A minibinder against an arrestin-like domain from Picosynechococcus

A methionine sits on a loop of the target, between a histidine and a phenylalanine, offering a flexible, greasy side chain to an approaching binder. The target is an arrestin-like N-terminal domain-containing protein from an unclassified Picosynechococcus, and the binder has 63 residues. Every structure and outcome here is a model's prediction, untested by experiment.

Target sequence: MIDLQLEQSQIALSHTLSGEFTWQPDNPDKEPKSAKVSMAWFTEGRGTRDYQTVVSQSIEPERLLKFRQRPFEFQLAVPYDAPLTYNGHMFRLMWEVEVRIVFPGIFRPKEKVTQIIQVVPH

Starting binder: MLNKEDYEAIAAALKAEGIEVKIIYDPEDGYGFNLKLRQAPNLTPVEILRRVDEAYDRQKALR

Predicted starting complex, target first:
Amino acid sequence: MIDLQLEQSQIALSHTLSGEFTWQPDNPDKEPKSAKVSMAWFTEGRGTRDYQTVVSQSIEPERLLKFRQRPFEFQLAVPYDAPLTYNGHMFRLMWEVEVRIVFPGIFRPKEKVTQIIQVVPH
Amino acid sequence: MLNKEDYEAIAAALKAEGIEVKIIYDPEDGYGFNLKLRQAPNLTPVEILRRVDEAYDRQKALR
């Protein structure tokens, strides 16, 4: 289980979003293969969904294991040229922060959590 | 309440602005558009979405 906490749910372009997560493994016997904290925007509405990751931080499994059940702090910089949050009639442009932990296995088991954020002008 | 011909008019207006859309139809949701948000080097994704909404609103006002 991943508990994700962001210091704010609204952030301006060129600013840095701070947050933390706490990880309690669903299976304590399995070591993670990889982990990542990322920020992405995507469209919602009628038509082809567009999804774009704009910044991410890989987390080494050894560090993740050291922080088991303790807050893991992170910072993600919002690019200056990224699109703003948009709430239109036909389409919306939305943003999210995702924490993803991947484990070894044929079906690529994972734990993840997402939270919606708003990106506004500087 | 907009019909297929309305969507064709919207697509034509958008093409004149350099924005390509593909008309789609779904039995549950009706007509809509597919578009690529990175189709124009001088337009941001939000600018494209805004122009689609504006063209829709202009056509709706003609009804």
């Amino acid at each position: 289980m991943i508990d994700l906490q962001l210091e704010q749910s609204q952030i301006a372009l060129s600013h840095t979003l701070s947050g933390e997560f706490t990880w309690q493994p669903d299976n304590p016997d399995k070591e993670p293969k990889s982990a990542k904290v990322s920020m992405a925007w995507f469209t919602e509405g009628r038509g082809t969904r567009d999804y774009q990751t704009v910044v991410s931080q890989s987390i080494e499994p050894e560090r993740l294991l050291k922080f088991r059940q303790r807050p893991f702090e992170f910072q993600l910089a919002v690019p200056y040229d990224a699109p703003l949050t948009y709430n239109g009639h036909m389409f919306r442009l939305m943003w999210e922060v995702e924490v993803r932990i991947v484990f070894p296995g044929i079906f690529r088991p994972k734990e993840k959590v997402t939270q919606i954020i708003q990106v506004v002008p500087h | 309440m907009l019909n297929k011909e309305d969507y064709e008019a919207i697509a034509a207006a958008l093409k004149a602005e350099g924005i390509e859309v593909k008309i789609i139809y779904d039995p549950e949701d009706g007509y809509g558009f597919n578009l690529k948000l990175r189709q124009a080097p001088n337009l941001t994704p939000v600018e494209i979405l805004r122009r689609v909404d504006e063209a829709y609103d202009r056509q709706k006002a003609l009804r």

At the start, the binder's second helix lies against target Tyr86, His89 and that methionine, Met90. Its second strand runs beside target Arg46 to Thr48, and the following loop reaches target Trp41, Thr43, Asp50 and Phe91. Each candidate makes one substitution in the parent, the best design so far, and is compared with it.

The model suggests that changing phenylalanine 33 to lysine lowers affinity for the target. The parent's ring, on the second strand, rests against target Met90, whereas the candidate cannot be placed reliably. Lysine probably gives the methionine a poorer surface while bringing charge into a nonpolar contact.

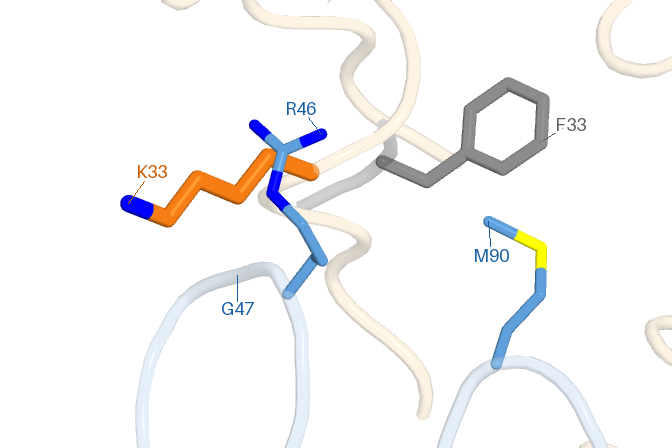
Phenylalanine 33 to lysine, overlaid on the parent's pose near target Arg46, Gly47 and Met90, with the old side chain gray, the new one orange and target residues blue. Only one of the repeated predictions is pictured each time, with dashes for its possible hydrogen bonds; the description keeps to bonds found in a majority of the models.

The predicted outcome of aspartate 53 to tryptophan is a loss of binding. From the second helix, Asp53 hydrogen bonds to target Tyr86 and the backbone of His89 and Met90, and lies against Gly88 and His89. The candidate has no dependable bound arrangement. A bulky indole presumably cannot replace a small carboxylate that accepts several hydrogen bonds.

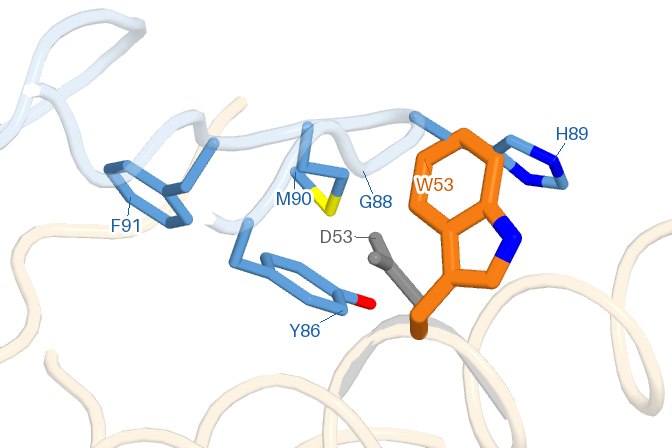
Aspartate 53 to tryptophan, overlaid on the parent's pose near target Tyr86, His89 and Met90.

If leucine 49 is changed to lysine, binding is expected to weaken. Leu49, also on the second helix, nestles among target Tyr86, Phe91 and Leu93. With lysine the placement becomes uncertain, likely because burying a charge in this hydrophobic patch is costly.

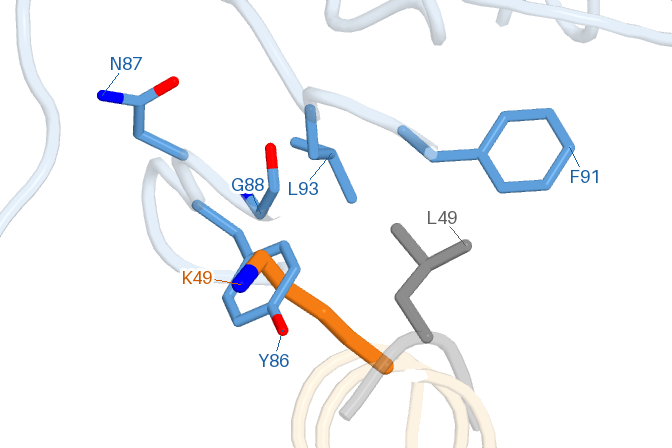
Leucine 49 to lysine, overlaid on the parent's pose near target Tyr86, Phe91 and Leu93.

In the leucine 49 to aspartate candidate, the modelled interaction is weakened. Leucine's contacts with the same patch again give way to an uncertain complex. Both charges fare poorly, which suggests that the patch needs nonpolar surface.

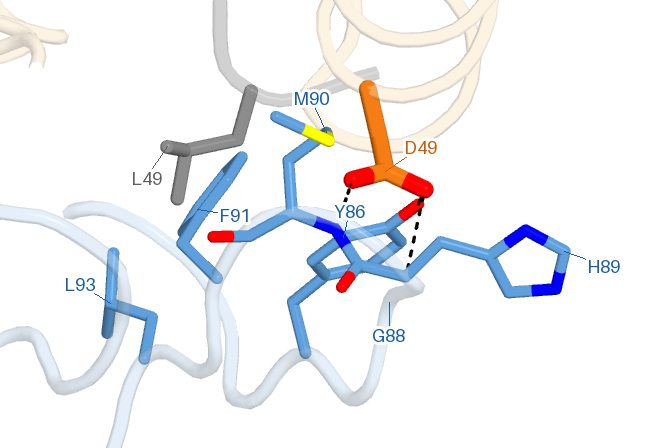
Leucine 49 to aspartate, with target residues including Tyr86, Phe91 and Leu93.

For the binder carrying leucine 37 to isoleucine, predicted association is disfavored relative to the parent. Leu37, in a loop, touches target Trp41, Thr43 and Asp50, while the candidate finds no convincing fit. The two side chains are alike in size and greasiness, so isoleucine's branching near the backbone may suit this loop less well.

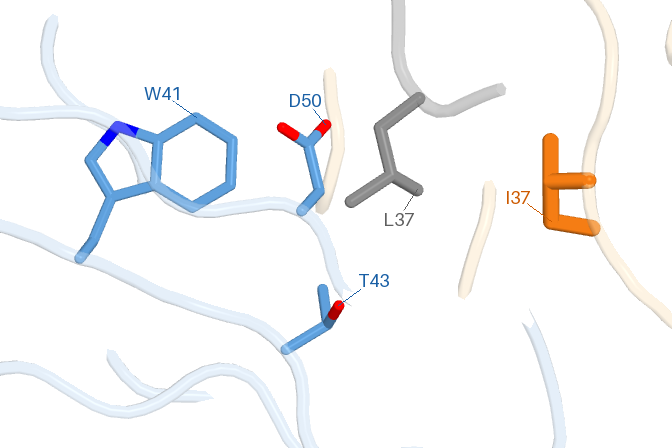
Leucine 37 to isoleucine, overlaid on the parent's pose near target Trp41, Thr43 and Asp50.

Leucine 35 to tyrosine is flagged as a predicted affinity loss. Leu35 sits in the same loop against target Phe91, and with tyrosine the docking is unresolved. The longer, stiffer side chain and its hydroxyl may not fit the space that leucine fills.

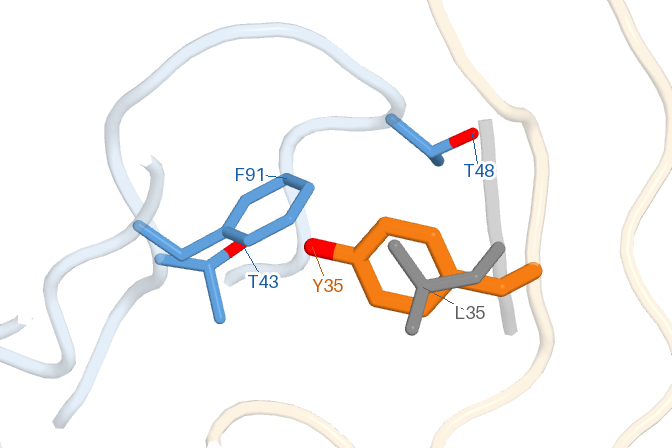
Leucine 35 to tyrosine, with target Thr43, Thr48 and Phe91.

The model suggests that changing leucine 49 to proline leaves affinity lower than before. No trustworthy arrangement replaces leucine's contacts with target Tyr86, Phe91 and Leu93. Proline is uncharged, but it probably reaches too little of the patch and may distort the helix.

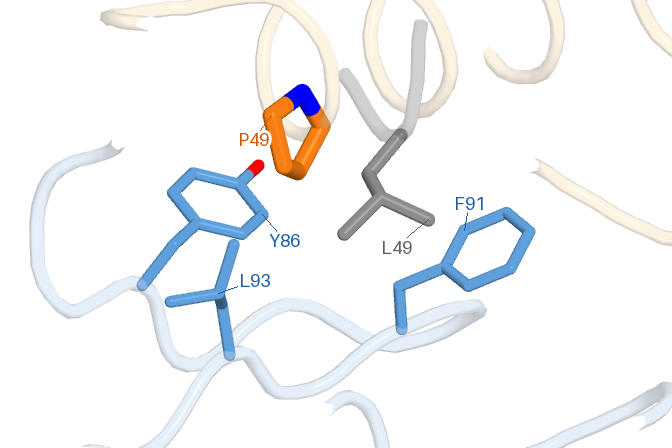
Leucine 49 to proline, with target Tyr86, Phe91 and Leu93.

The predicted outcome of tyrosine 31 to proline is no real change in binding. This second-strand position hydrogen bonds to target Arg46 through its backbone both before and after, suggesting that the ring is dispensable. Binder Asp29 loses its contact with target Arg46, and binder Leu37 its packing against target Asp50, at no evident cost. The parent is retained.

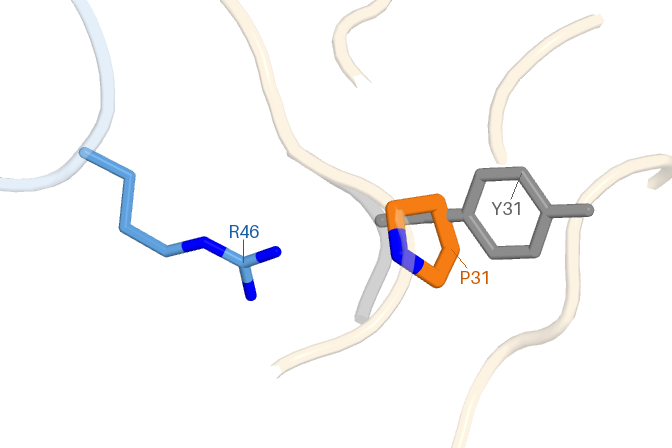
Tyrosine 31 to proline, with target Arg46.

If tyrosine 31 is changed to aspartate, binding is expected to weaken. The parent's backbone bond to target Arg46 gives way to an ill-defined complex, although aspartate might seem a natural partner for arginine. The contacts do not explain this. Since proline is tolerated, the charge is a likelier cause than the missing ring.

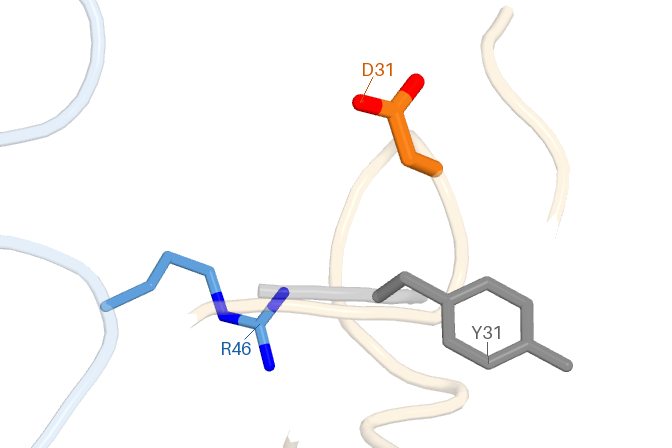
Tyrosine 31 to aspartate, overlaid on the parent's pose near target Arg46.

In the glycine 30 to isoleucine candidate, the modelled interaction is weakened. Gly30 also makes a backbone hydrogen bond to target Arg46, and the candidate cannot be positioned with confidence. Glycine may allow a backbone shape here that a branched residue resists.

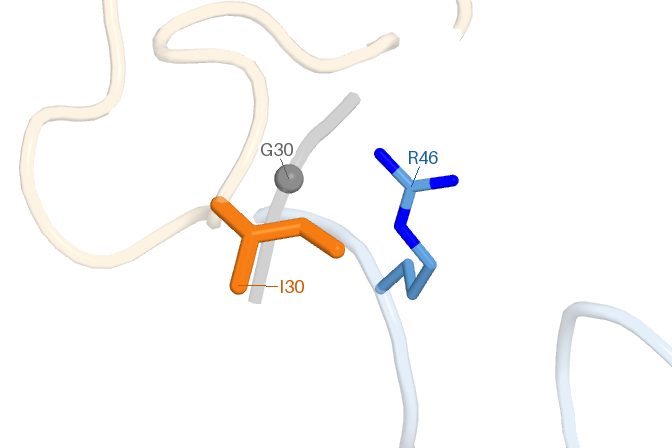
Glycine 30 to isoleucine, with target Arg46.

For the binder carrying tyrosine 56 to serine, predicted association is strongly favored over the parent. Both residues touch target Met90 from the second helix, but the surroundings shift. Binder Tyr7 now packs against Met90 and hydrogen bonds to target Arg46, and binder Ile24 meets target Gly47. Binder Asp29 stops packing against Arg46, and binder Asn34 loses its contacts with Gly47 and the target's Thr48 backbone. Removing the large ring plausibly lets the binder settle better around the methionine. This candidate becomes the parent.

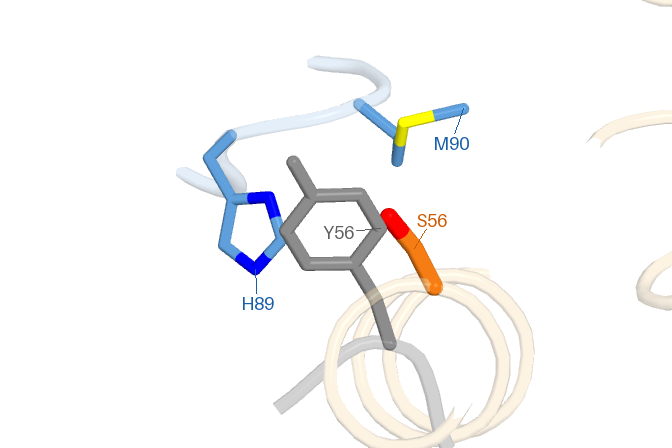
Tyrosine 56 to serine, with target His89 and Met90.

Aspartate 29 to glutamate is flagged as making no real difference to predicted affinity. In the new parent, Asp29 on the second strand hydrogen bonds through its backbone to target Arg46, which glutamate only grazes. That bond appears to contribute little, and the parent is kept.

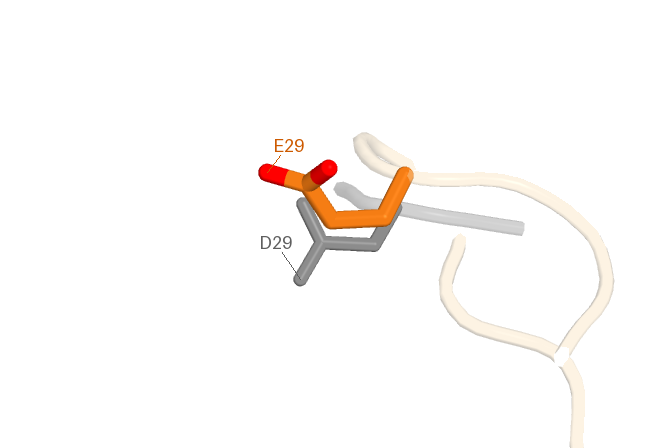
Aspartate 29 to glutamate, with no target residue near enough to draw.

The model suggests that changing leucine 37 to tyrosine leaves affinity about where it was. Leucine lies against target Trp41 and Thr43 and makes a backbone hydrogen bond to Asp50, whereas tyrosine has no lasting target contact. The contacts do not explain why this is tolerated when isoleucine was not, though the parents differ. The substitution is not carried forward.

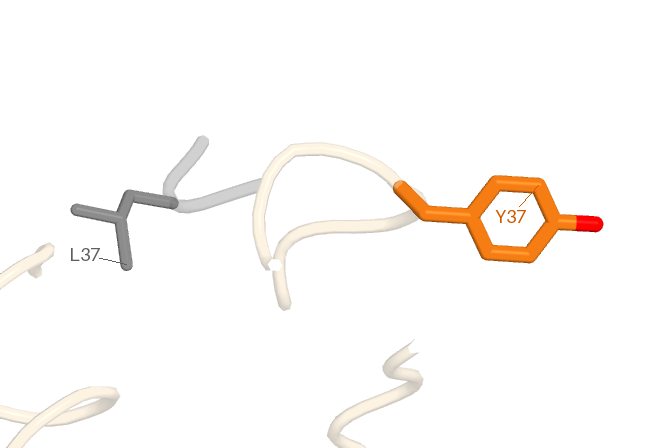
Leucine 37 to tyrosine, with the parent overlaid on the new pose and no target residue near enough to draw.

The predicted outcome of tyrosine 31 to alanine is essentially unchanged binding. The backbone bond to target Arg46 survives, and binder Leu2 gains a contact with target Met90. As with proline, the ring seems unnecessary, and the parent stays.

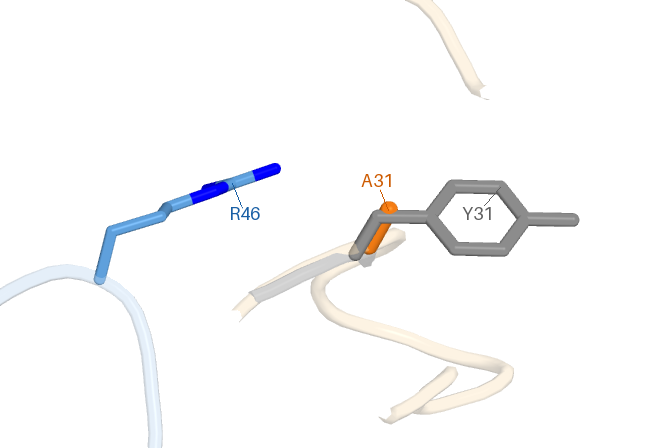
Tyrosine 31 to alanine, with target Arg46.

If phenylalanine 33 is changed to tyrosine, binding is expected to weaken greatly. In this parent, Phe33 pairs its backbone with those of target Arg46 and Thr48 and sets its ring against Met90 and Phe91. Tyrosine holds none of these contacts. The strand appears to slip: binder Leu35 takes up backbone pairing with Arg46, binder Asn34 meets Arg46 and Gly47, and binder Ile24, Asp29 and Tyr31 lose their contacts with those target residues. Together with the lysine result, this suggests a snug site that rejects polar groups, even one hydroxyl.

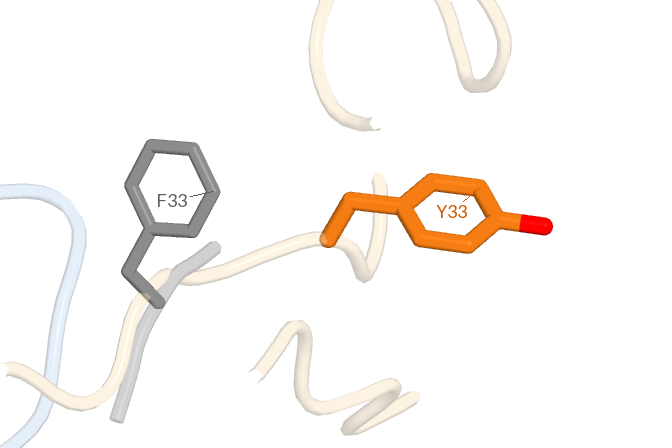
Phenylalanine 33 to tyrosine, with the parent overlaid on the new pose and no target residue near enough to draw.

In the alanine 12 to glutamate candidate, the modelled interaction is strengthened. Neither residue at this first-helix position keeps contact with the target, so the contacts offer no explanation. An indirect effect on the binder's fold or charge is possible. This candidate becomes the parent.

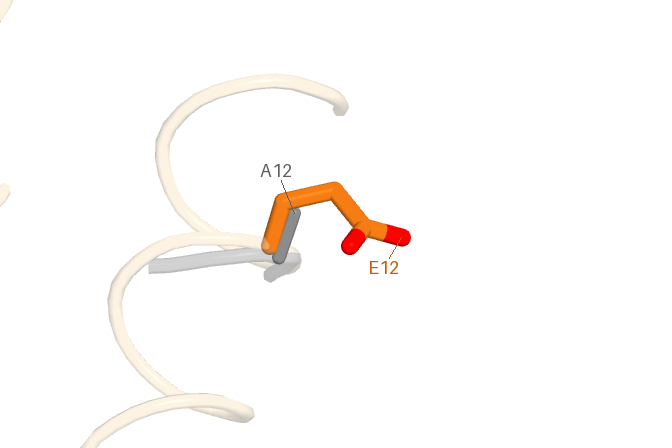
Alanine 12 to glutamate, with no target residue near enough to draw.

For the binder carrying proline 41 to alanine, predicted association is favored over the parent. This loop position has no persistent target contact before or after. Releasing proline's backbone constraint might help nearby interface residues settle, but that is conjecture. The substitution is carried forward.

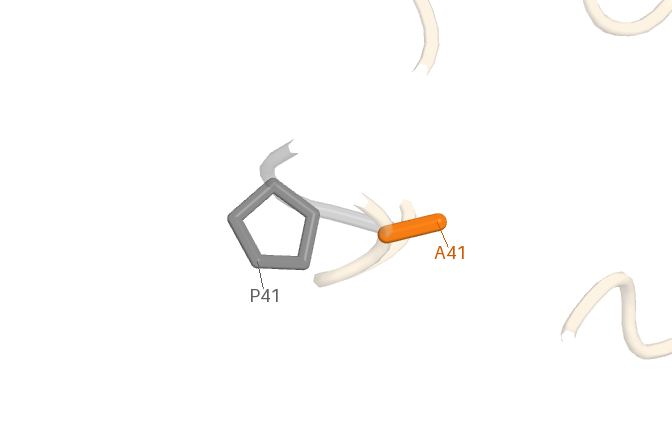
Proline 41 to alanine, with no target residue near enough to draw.

Alanine 13 to serine is flagged as neutral for predicted affinity. Neither side chain engages the target from this spot on the first helix, consistent with a small change having little effect. The parent is retained.

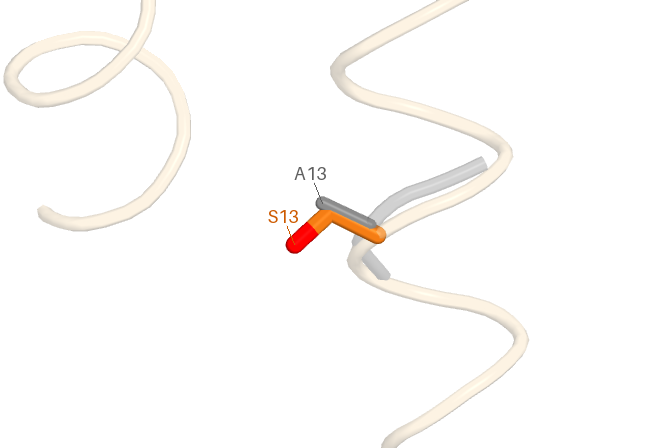
Alanine 13 to serine, with no target residue near enough to draw.

The best design overall combines tyrosine 56 to serine, alanine 12 to glutamate and proline 41 to alanine. Its predicted binding is far better than that of the starting binder, and its interface is modelled with confidence.

Final binder: MLNKEDYEAIAEALKAEGIEVKIIYDPEDGYGFNLKLRQAANLTPVEILRRVDEASDRQKALR

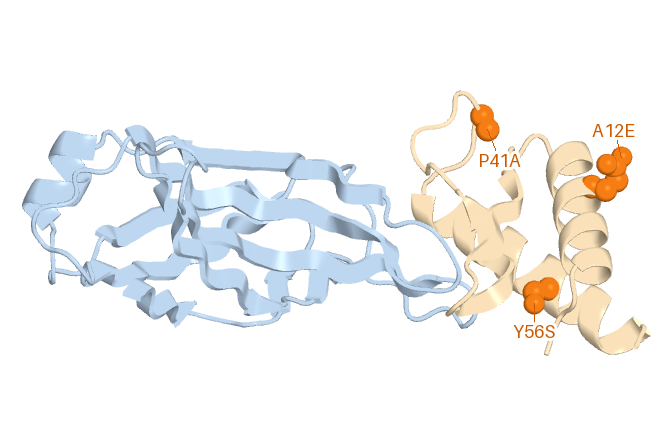
The whole final complex, with the target pale blue, the binder pale orange and the side chains that differ from the start as orange spheres.

The predictions favor a binder that surrounds target Met90 and Phe91 with well-fitted nonpolar side chains. These include phenylalanine at binder position 33, whose backbone also pairs with target Arg46 and Thr48, leucine at 35, and leucine at 49 against target Tyr86, Phe91 and Leu93. They also favor aspartate at 53 to hydrogen bond with the target's Tyr86 to Met90 loop, glycine at 30, and a small serine at 56, with binder Tyr7 and Val52 sharing the methionine. Glutamate at 12 and alanine at 41 are preferred without steady target contact.

Binder Pro45, Val46, Arg38 and Asp57 extend the interface to target Trp41, Tyr86, Gln52 and His89 respectively, though none is varied here. Binder positions 13, 29, 31 and 37 tolerate some change. The predictions argue against polar or charged groups at 33, charge or proline at 49, large rings at 35, 53 and 56, isoleucine at 30 or 37, and aspartate at 31.